# Side-chain replacements in a nanobody designed against Oligophrenin-1

The target is the Rho-GAP domain of Oligophrenin-1 from Pan troglodytes.

Target sequence: MELNEVGFKFVRKCINIIETKGIKTEGLYRTVGSNIQVQKLLNAFFDPKCPGDVDFHNSDWDIKTITSSLKFYLRNLSEPVMTYRLHKELVSAAKSDNLDYRLGAIHSLVYKLPEKNREMLELLIRHLVNVCEHSKENLMTPSNMGVIFGPTLMRAQEDTVAAMMNIKFQNIVVEILIEHFGKIY

Starting nanobody (VHH), numbered sequentially along the chain: EVQLVESGGRLVRTGGSLRLSCAASGRTSGVKAMGWFRQAPGKEREVVAAIKLKSGTTWHADFVKGRFTISRDNAKNTVYLQMNSLKPEDTAVYYCAAGPSYTALLQGAYWGQGTQVTVSS

Predicted structure:
């Protein structure tokens, strides 16, 4: 999976369907779709012969298949959206006890992302803000989104116990991006 | 699907020793890392030790370093935790976890039911 034009088209179409048809779904993004249906959707959309040739308007794709496919795409990028290069600095910023410093450091690091990565991140965080604005219906909060999207948007390059223990700080980064979206973008 | 069965937890006195076992069965071909976690009453679950099954590389938390040793027997699909010089603060339910990587262990793809270790003064 690559961060390319077909990938952006996929993400935009998923977001559109989720926000128009699924925004009030209880446990949105928390509930998991069928692995078979997820692979079927991904294989159809990313078919090298017919990329992006899936009609979401007339499809019977349920919302949890669409949310699971979006997460799968992001998790299976060759490099995470927030990059390997910035990973240590992002985790380090989230570890700080000083809340103003933490926000400022994460804000600065977002501007260090390559342009495509920053554009994808803005698209995703704007969507997650919209999801959380419906938390009374869907029960999803910035904290819940942080738990789901922390490991979805960030990944350590080496698989170590230290990386495992740092996963909670990845969650905090995403929670902050959602809570402070207007200040960052 | 992978099933994990822990055994060996019991009541022991301070300074005593125990060996915990975790046997894996089922579709184990994707399992490349295993670990021991523990959860004391009122506390969060914490990683105690972990092992990469192919290389045998181990990791131990500082609070058990020199006292606990993780090991493996790949022929039996089993990992062990040798626990020496036990202290009352080691009292917890001990859980085995298995997955394709260390980072996957926290997501709990496969967990056992736990085995109780109680250390009396």
């Amino acid at each position: 999976m690559e961060l390319n034009e077909v990938g952006f088209k996929f993400v935009r179409k998923c977001i559109n369907i989720i926000e128009t048809k699924g925004i009030k779904t209880e446990g949105l993004y928390r509930t998991v779709g069928s692995n078979i249906q997820v692979q079927k959707l991904l294989n159809a959309f990313f078919d090298p012969k017919c990329p992006g040739d899936v009609d979401f308007h007339n499809s019977d794709w349920d919302i949890k298949t669409i949310t699971s496919s979006l997460k799968f795409y992001l998790r299976n990028l060759s490099e995470p959206v927030m990059t390997y290069r910035l990973h240590k600095e992002l985790v380090s910023a989230a570890k700080s006890d000083n809340l103003d410093y933490r926000l400022g450091a994460i804000h600065s690091l977002v501007y260090k992302l390559p342009e495509k990565n920053r554009e994808m991140l803005e698209l995703l965080i704007r969507h997650l803000v919209n999801v959380c604005e419906h938390s009374k219906e869907n029960l999803m909060t910035p904290s819940n989104m942080g738990v789901i999207f922390g490991p979805t948007l960030m990944r350590a390059q080496e698989d170590t116990v230290a990386a495992m223990m740092n996963i909670k700080f990845q969650n905090i980064v995403v929670e902050i991006l959602i809570e402070h979206f207007g200040k960052i973008y | 699907e992978v099933q994990l069965v822990e055994s060996g937890g019991r009541l022991v006195r301070t300074g005593g020793s125990l060996r915990l076992s975790c046997a894996a069965s089922g579709r184990t071909s994707g399992v490349k890392a295993m670990g021991w976690f523990r959860q004391a009453p009122g506390k969060e679950r914490e990683v105690v030790a972990a092992i990469k099954l192919k290389s045998g590389t181990t990791w131990h938390a500082d609070f058990v370093k020199g006292r606990f040793t993780i090991s493996r027997d790949n022929a039996k699909n089993t990992v062990y935790l040798q626990m020496n010089s036990l202290k009352p603060e080691d009292t917890a339910v001990y859980y085995c976890a298995a997955g394709p990587s260390y980072t996957a262990l926290l997501q709990g793809a496969y967990w056992g039911q736990g085995t109780q270790v109680t250390v009396s003064s």

All structures and binding outcomes described here are computed, and none comes from an experiment.

## 1. K52→R + L106→K

In the starting binder, K52 of CDR2 forms a salt bridge with target D159, and L106 of CDR3 lies against target M164. The pair of replacements is predicted to stabilize the complex and gives the new working design. R52 keeps the salt bridge and adds a hydrogen bond to the D159 backbone, while K106 still meets M164, probably through its aliphatic stem. The added bond may help, but neither replacement is tested alone.

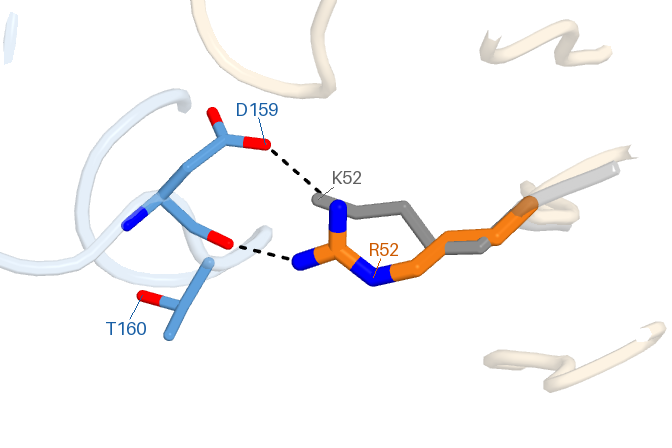
K52→R beside target D159 and T160, with the old side chain gray, the new one orange and target residues blue. Here and below, any dashes link polar atoms that lie close in one sampled model; the description keeps to bonds found in a majority of the models.

## 2. L105→F

Binder L105, in CDR3, only grazes target M164. This design is predicted to bind more tightly, and F105 is carried forward. The ring rests against M164, and binder framework residue V47 gains contact with target V161. The larger side chain probably fills space beside the methionine, whose sulfur pairs well with aromatic rings.

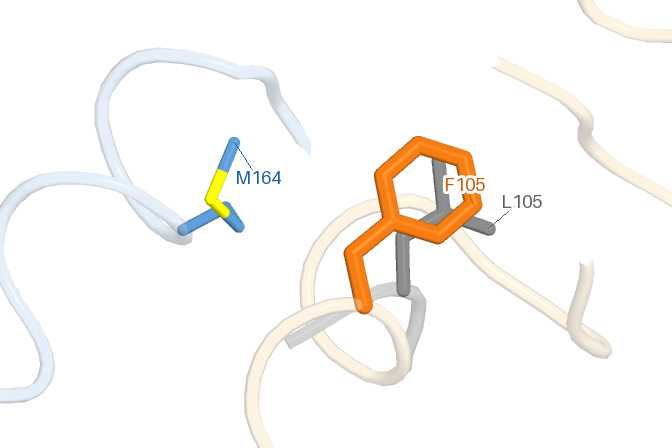
L105→F beside target M164.

## 3. Q107→L

Binder Q107, in CDR3, sits against target P151. The predicted effect is strongly negative, and no reliable binding pose emerges. Leucine removes a polar amide but would ordinarily suit a proline neighbor, so the original contact does not explain the loss.

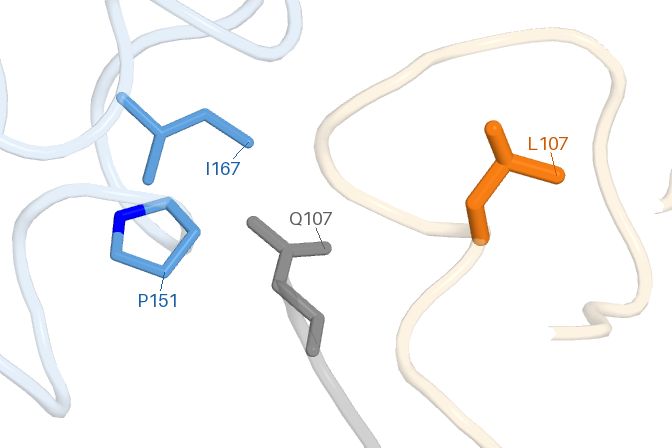
Q107→L laid onto the working design's pose, near target P151 and I167.

## 4. Y102→F + T103→R

Both CDR3 residues hydrogen-bond to target D159 through their backbones. Y102 also touches target T160 and V161, while T103 makes a side-chain bond to D159 and contacts target A163, M164 and I167. The design is inferior by the score.

F102 retains the tyrosine's contacts, and R103 forms a salt bridge with D159 and a hydrogen bond to the target E158 backbone. However, R103 gives up the packing against A163, M164 and I167, which may outweigh its polar gains in this pose.

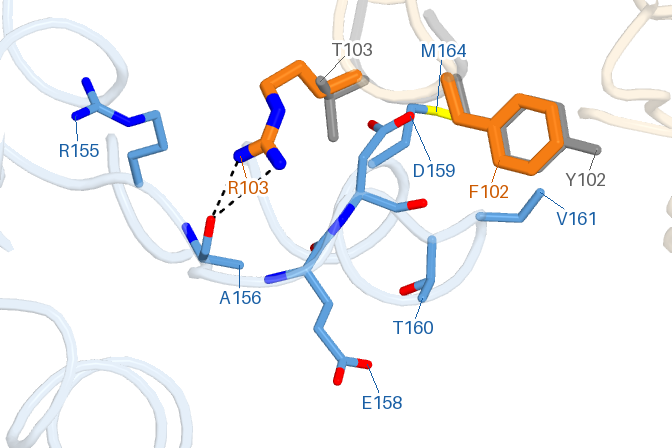
Y102→F + T103→R with target E158, D159, T160, V161 and M164.

## 5. Y102→W + T103→S + F105→L + Q107→I

Binder Y102 and T103 hold target D159, F105 covers target M164, and Q107 meets target P151. These replacements are predicted to destabilize the complex severely, and the binder cannot be placed with confidence. Undoing the favorable F105 plausibly contributes, although the other changes may matter as much.

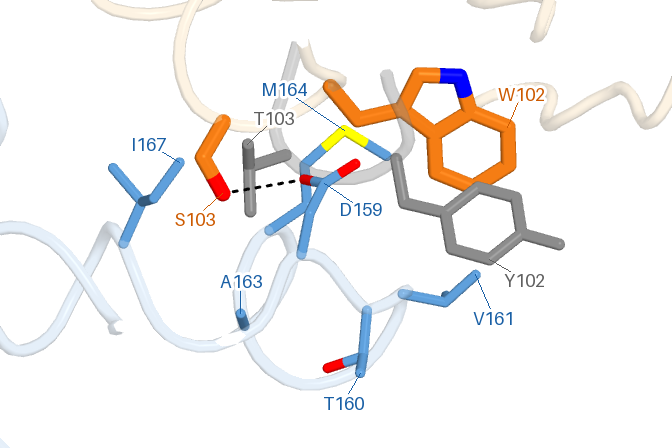
Y102→W + T103→S with target D159, T160, V161 and M164.

## 6. Y102→F

Binder Y102, which bonds to target D159 through its backbone and lies along target T160 and V161, loses only its hydroxyl. The design is predicted to bind far more weakly and has no dependable pose. The contacts offer no explanation, since phenylalanine preserves them in design 4.

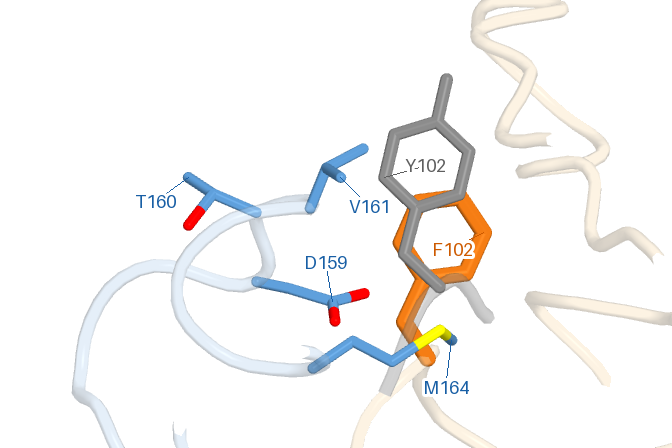
Y102→F with target D159, T160, V161 and M164.

## 7. T103→R

Binder T103 links target D159 with the helical target residues A163, M164 and I167. Arginine alone is far inferior by the score, and the docking is uncertain. Its long side chain may be hard to accommodate in this version of the loop. Both halves of design 4 thus fare worse separately than together.

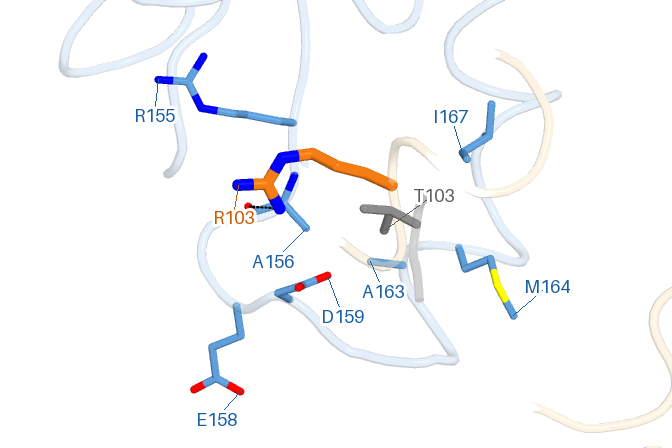
T103→R with target R155, E158, D159, A163 and I167.

## 8. R52→D + S101→N + Y102→D + T103→V

Binder R52, Y102 and T103 all bond to target D159, which S101 of CDR3 only brushes. The predicted effect is negative and large, with no well-defined complex. A likely cause is repulsion between the new aspartates and D159, compounded by loss of the salt bridge, but the individual effects cannot be separated.

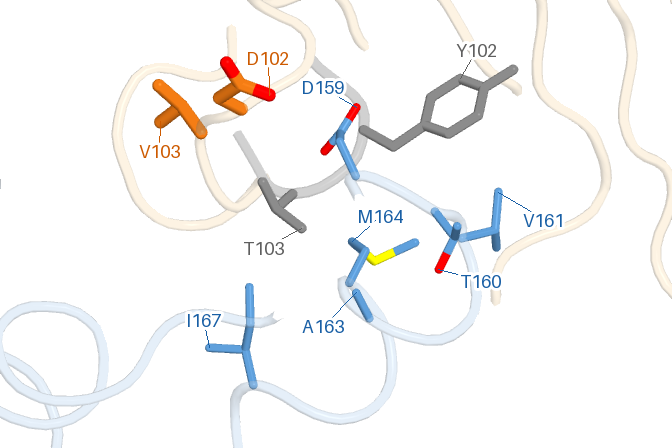
Y102→D + T103→V superposed on the working design's pose, near target D159, V161 and M164.

## 9. S101→G

Binder S101 makes only marginal contact with target D159. The predicted effect is neutral, and the working design keeps serine. Glycine is just as peripheral, which suggests that the serine side chain contributes little. Binder V47 loses contact with target V161, and binder T103 with target I167, at no evident cost.

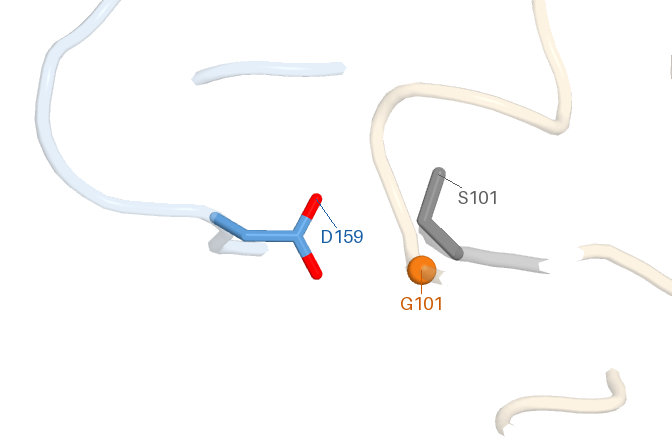
S101→G beside target D159.

## 10. R52→N + W59→Y + K106→L + Q107→L

In CDR2, R52 pairs with target D159 and W59 touches target V161. In CDR3, K106 lies across target M164 and I167, and Q107 meets target P151. The design is predicted to bind much more weakly, and its placement is unresolved. Losing the charge opposite D159 may contribute, although Q107→L alone produces a similar outcome.

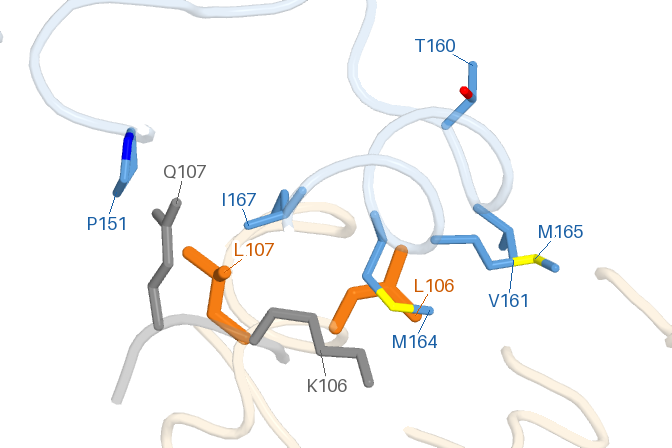
K106→L + Q107→L laid onto the working design's pose, near target P151, M164 and I167.

## 11. K106→L + Q107→L

Binder K106 contacts target M164 and I167, next to the contact between binder Q107 and target P151. The leucine pair is predicted to destabilize the complex greatly.

The binder shifts. L106 retains only M164, while L107 keeps P151 and reaches target R75. The framework residues F37 and V47 leave M164, Q39 and E44 approach target R30, and binder R45 comes close to the like-charged R75. Lost framework packing and charge repulsion could both account for the decline.

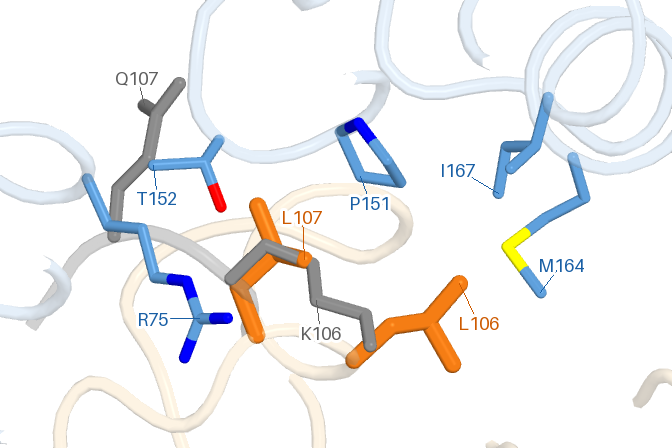
K106→L + Q107→L with the earlier binder laid onto the new pose, near target R75, P151 and M164.

## 12. R52→K + Q107→Y

Binder R52 engages the side chain and backbone of target D159, and binder Q107 touches target P151. This design is predicted to bind more weakly. K52 makes both D159 interactions, so the backbone bond is not unique to arginine, and Y107 keeps P151 while adding target I167. These contacts leave the decline unexplained.

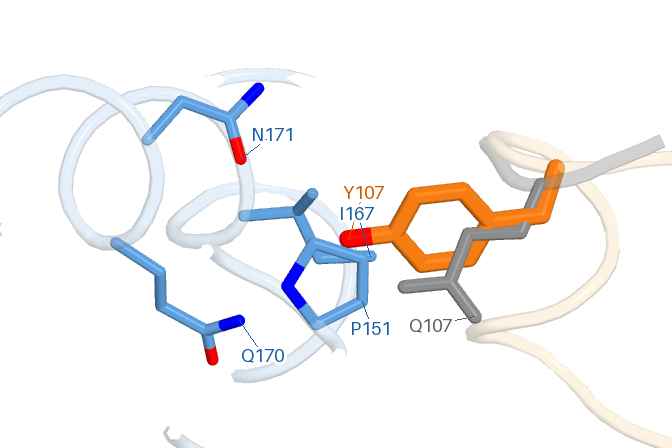
Q107→Y with target P151, I167, Q170 and N171.

## 13. W59→Y + S101→Y + Y102→T + K106→L

Binder W59 and Y102 both contact target V161, S101 skims target D159, and K106 meets target M164 and I167. The result is far inferior by the score and yields no trustworthy pose. Smaller side chains around V161 may weaken the packing, but no single replacement can be blamed.

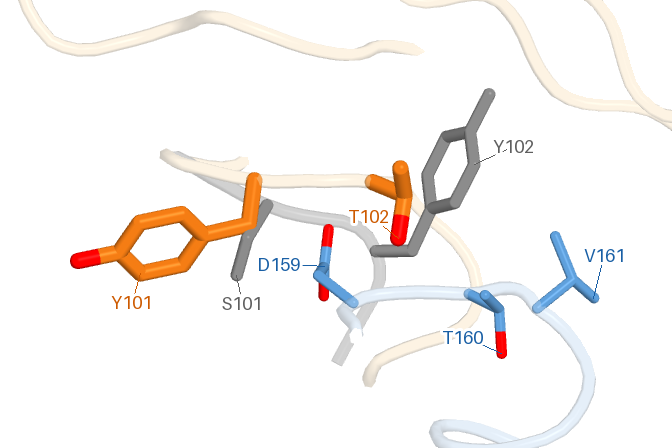
S101→Y + Y102→T superposed on the working design's pose, near target D159, T160 and V161.

## 14. P100→S

Binder P100, in CDR3, has no persistent contact with the target. Predicted binding is essentially unchanged, and proline is retained. Serine also makes no lasting contact, and the loop apparently does not depend on proline's rigidity here.

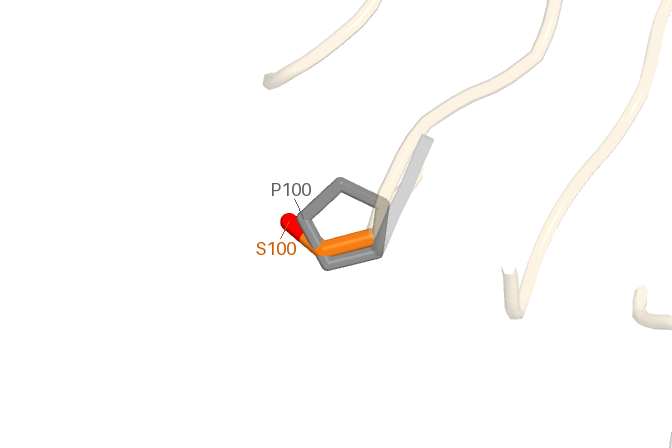
P100→S, with no target residue near enough to be drawn.

## 15. Y102→F + T103→R + Q107→L + A109→G

Binder Y102 and T103 bond to target D159, Q107 rests on target P151, and A109 of CDR3 has no steady partner on the target. The combination is predicted to stabilize the complex and becomes the working design.

F102 and R103 preserve the backbone bonds to D159. Unlike in design 4, R103 hydrogen-bonds to the backbones of target P151 and M154 and lies against target R155. L107 spans target P151 and I167, and binder W59 gains target M165.

Y102→F, T103→R and Q107→L are each strongly unfavorable alone, so their effects depend on context. G109 makes no stable contact but might give the loop freedom to seat the other residues, a role that no design isolates.

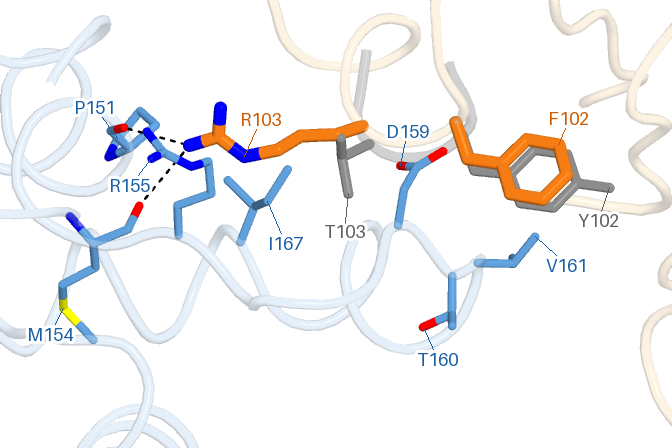
Y102→F + T103→R with target P151, M154, R155, D159 and V161.

## 16. R52→M + R103→I + F105→Y + L107→F

Binder R52 pairs with target D159, and R103 bonds to the target backbone at P151 and M154. Binder F105 covers target M164, while L107 touches target P151 and I167. The predicted effect is strongly negative, with no convincing pose. Methionine and isoleucine cannot reproduce the arginines' polar interactions, a plausible cause, although added bulk at binder positions 105 and 107 may also interfere.

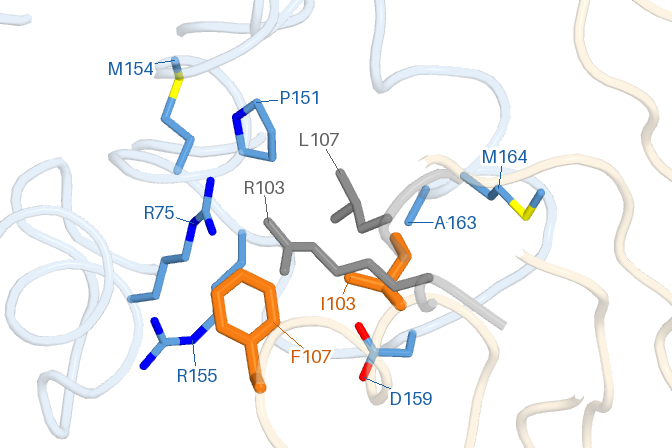
R103→I + L107→F with target P151, M154, R155 and D159.

## 17. A50→G + F102→W + R103→K + L107→I

Binder A50, in CDR2, scarcely reaches target V161, and F102 lies along target D159 to V161. Binder R103 bonds to the target loop at P151 and M154, and L107 bridges target P151 and I167. The design is predicted to bind far more weakly, and its orientation is uncertain. The CDR3 replacements each keep their chemical class, so shape may matter here, though the extra glycine could also contribute.

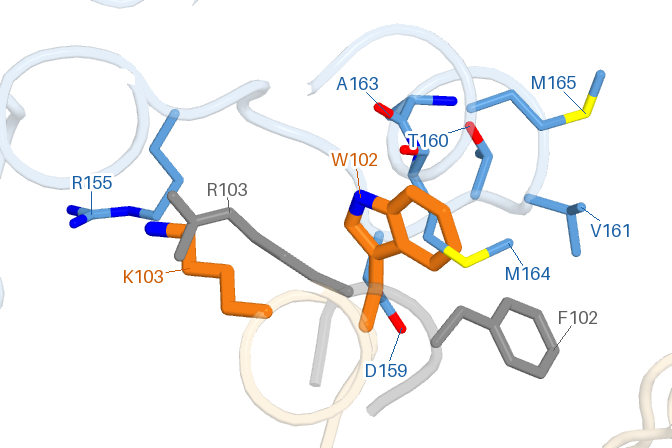
F102→W + R103→K laid onto the working design's pose, near target R155, D159, V161 and M164.

## 18. R103→Y

The side chain of binder R103 bonds to the backbones of target P151 and M154 and leans on target R155. Tyrosine is inferior by the score. It keeps the backbone bond to target D159, contacts target A163 and I167, and hydrogen-bonds to target Q170. These helix contacts apparently do not compensate for the arginine's hold on the target loop.

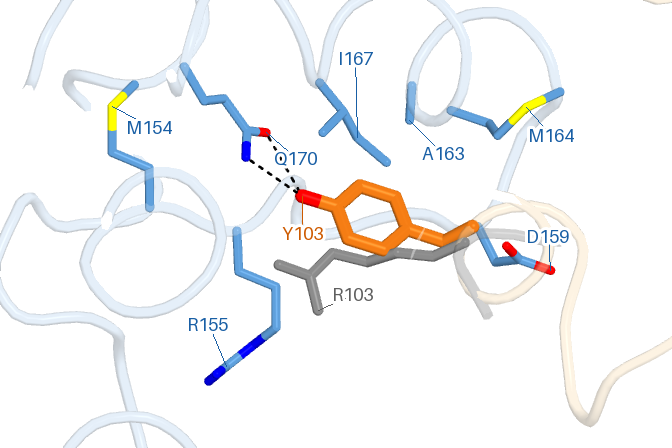
R103→Y with target M154, R155, D159, A163, I167 and Q170.

## Final design and target preferences

Design 15 is the best overall and is far superior to the starting nanobody by the score, with moderate confidence in its predicted interface. It carries K52→R + Y102→F + T103→R + L105→F + L106→K + Q107→L + A109→G.

Final sequence: EVQLVESGGRLVRTGGSLRLSCAASGRTSGVKAMGWFRQAPGKEREVVAAIRLKSGTTWHADFVKGRFTISRDNAKNTVYLQMNSLKPEDTAVYYCAAGPSFRAFKLGGYWGQGTQVTVSS

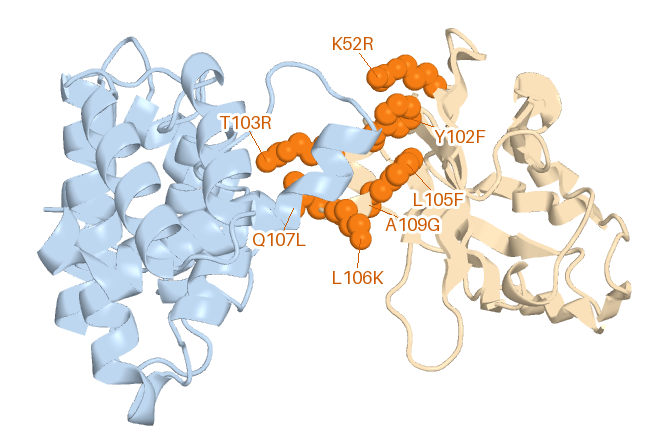
The whole final complex, with the target pale blue, the binder pale orange and side chains that differ from the start as orange spheres.

The predictions favor a binder that combines polar bonds to the target loop around D159 with nonpolar cover of the adjoining helix. Target D159 is best served by a positive side chain at binder position 52 and backbone hydrogen bonds from positions 102 and 103. Binder F37, V47, W59, F102, F105 and K106 cover the target patch formed by V161, M164 and M165, and phenylalanine over leucine at 105 is the only gain traced to a single replacement. Arginine at binder position 103 reaches the target backbone at P151 and M154, and leucine at 107 spans target P151 and I167, but they are favored only as a set with F102 and G109.

The predictions disfavor introducing binder F102, R103 or L107 alone, or exchanging R103 for tyrosine. They also disfavor every combination tried that removes the positive charge at binder position 52 or restores leucine at 106. Serine at binder position 100 and glycine at 101 are tolerated without predicted benefit.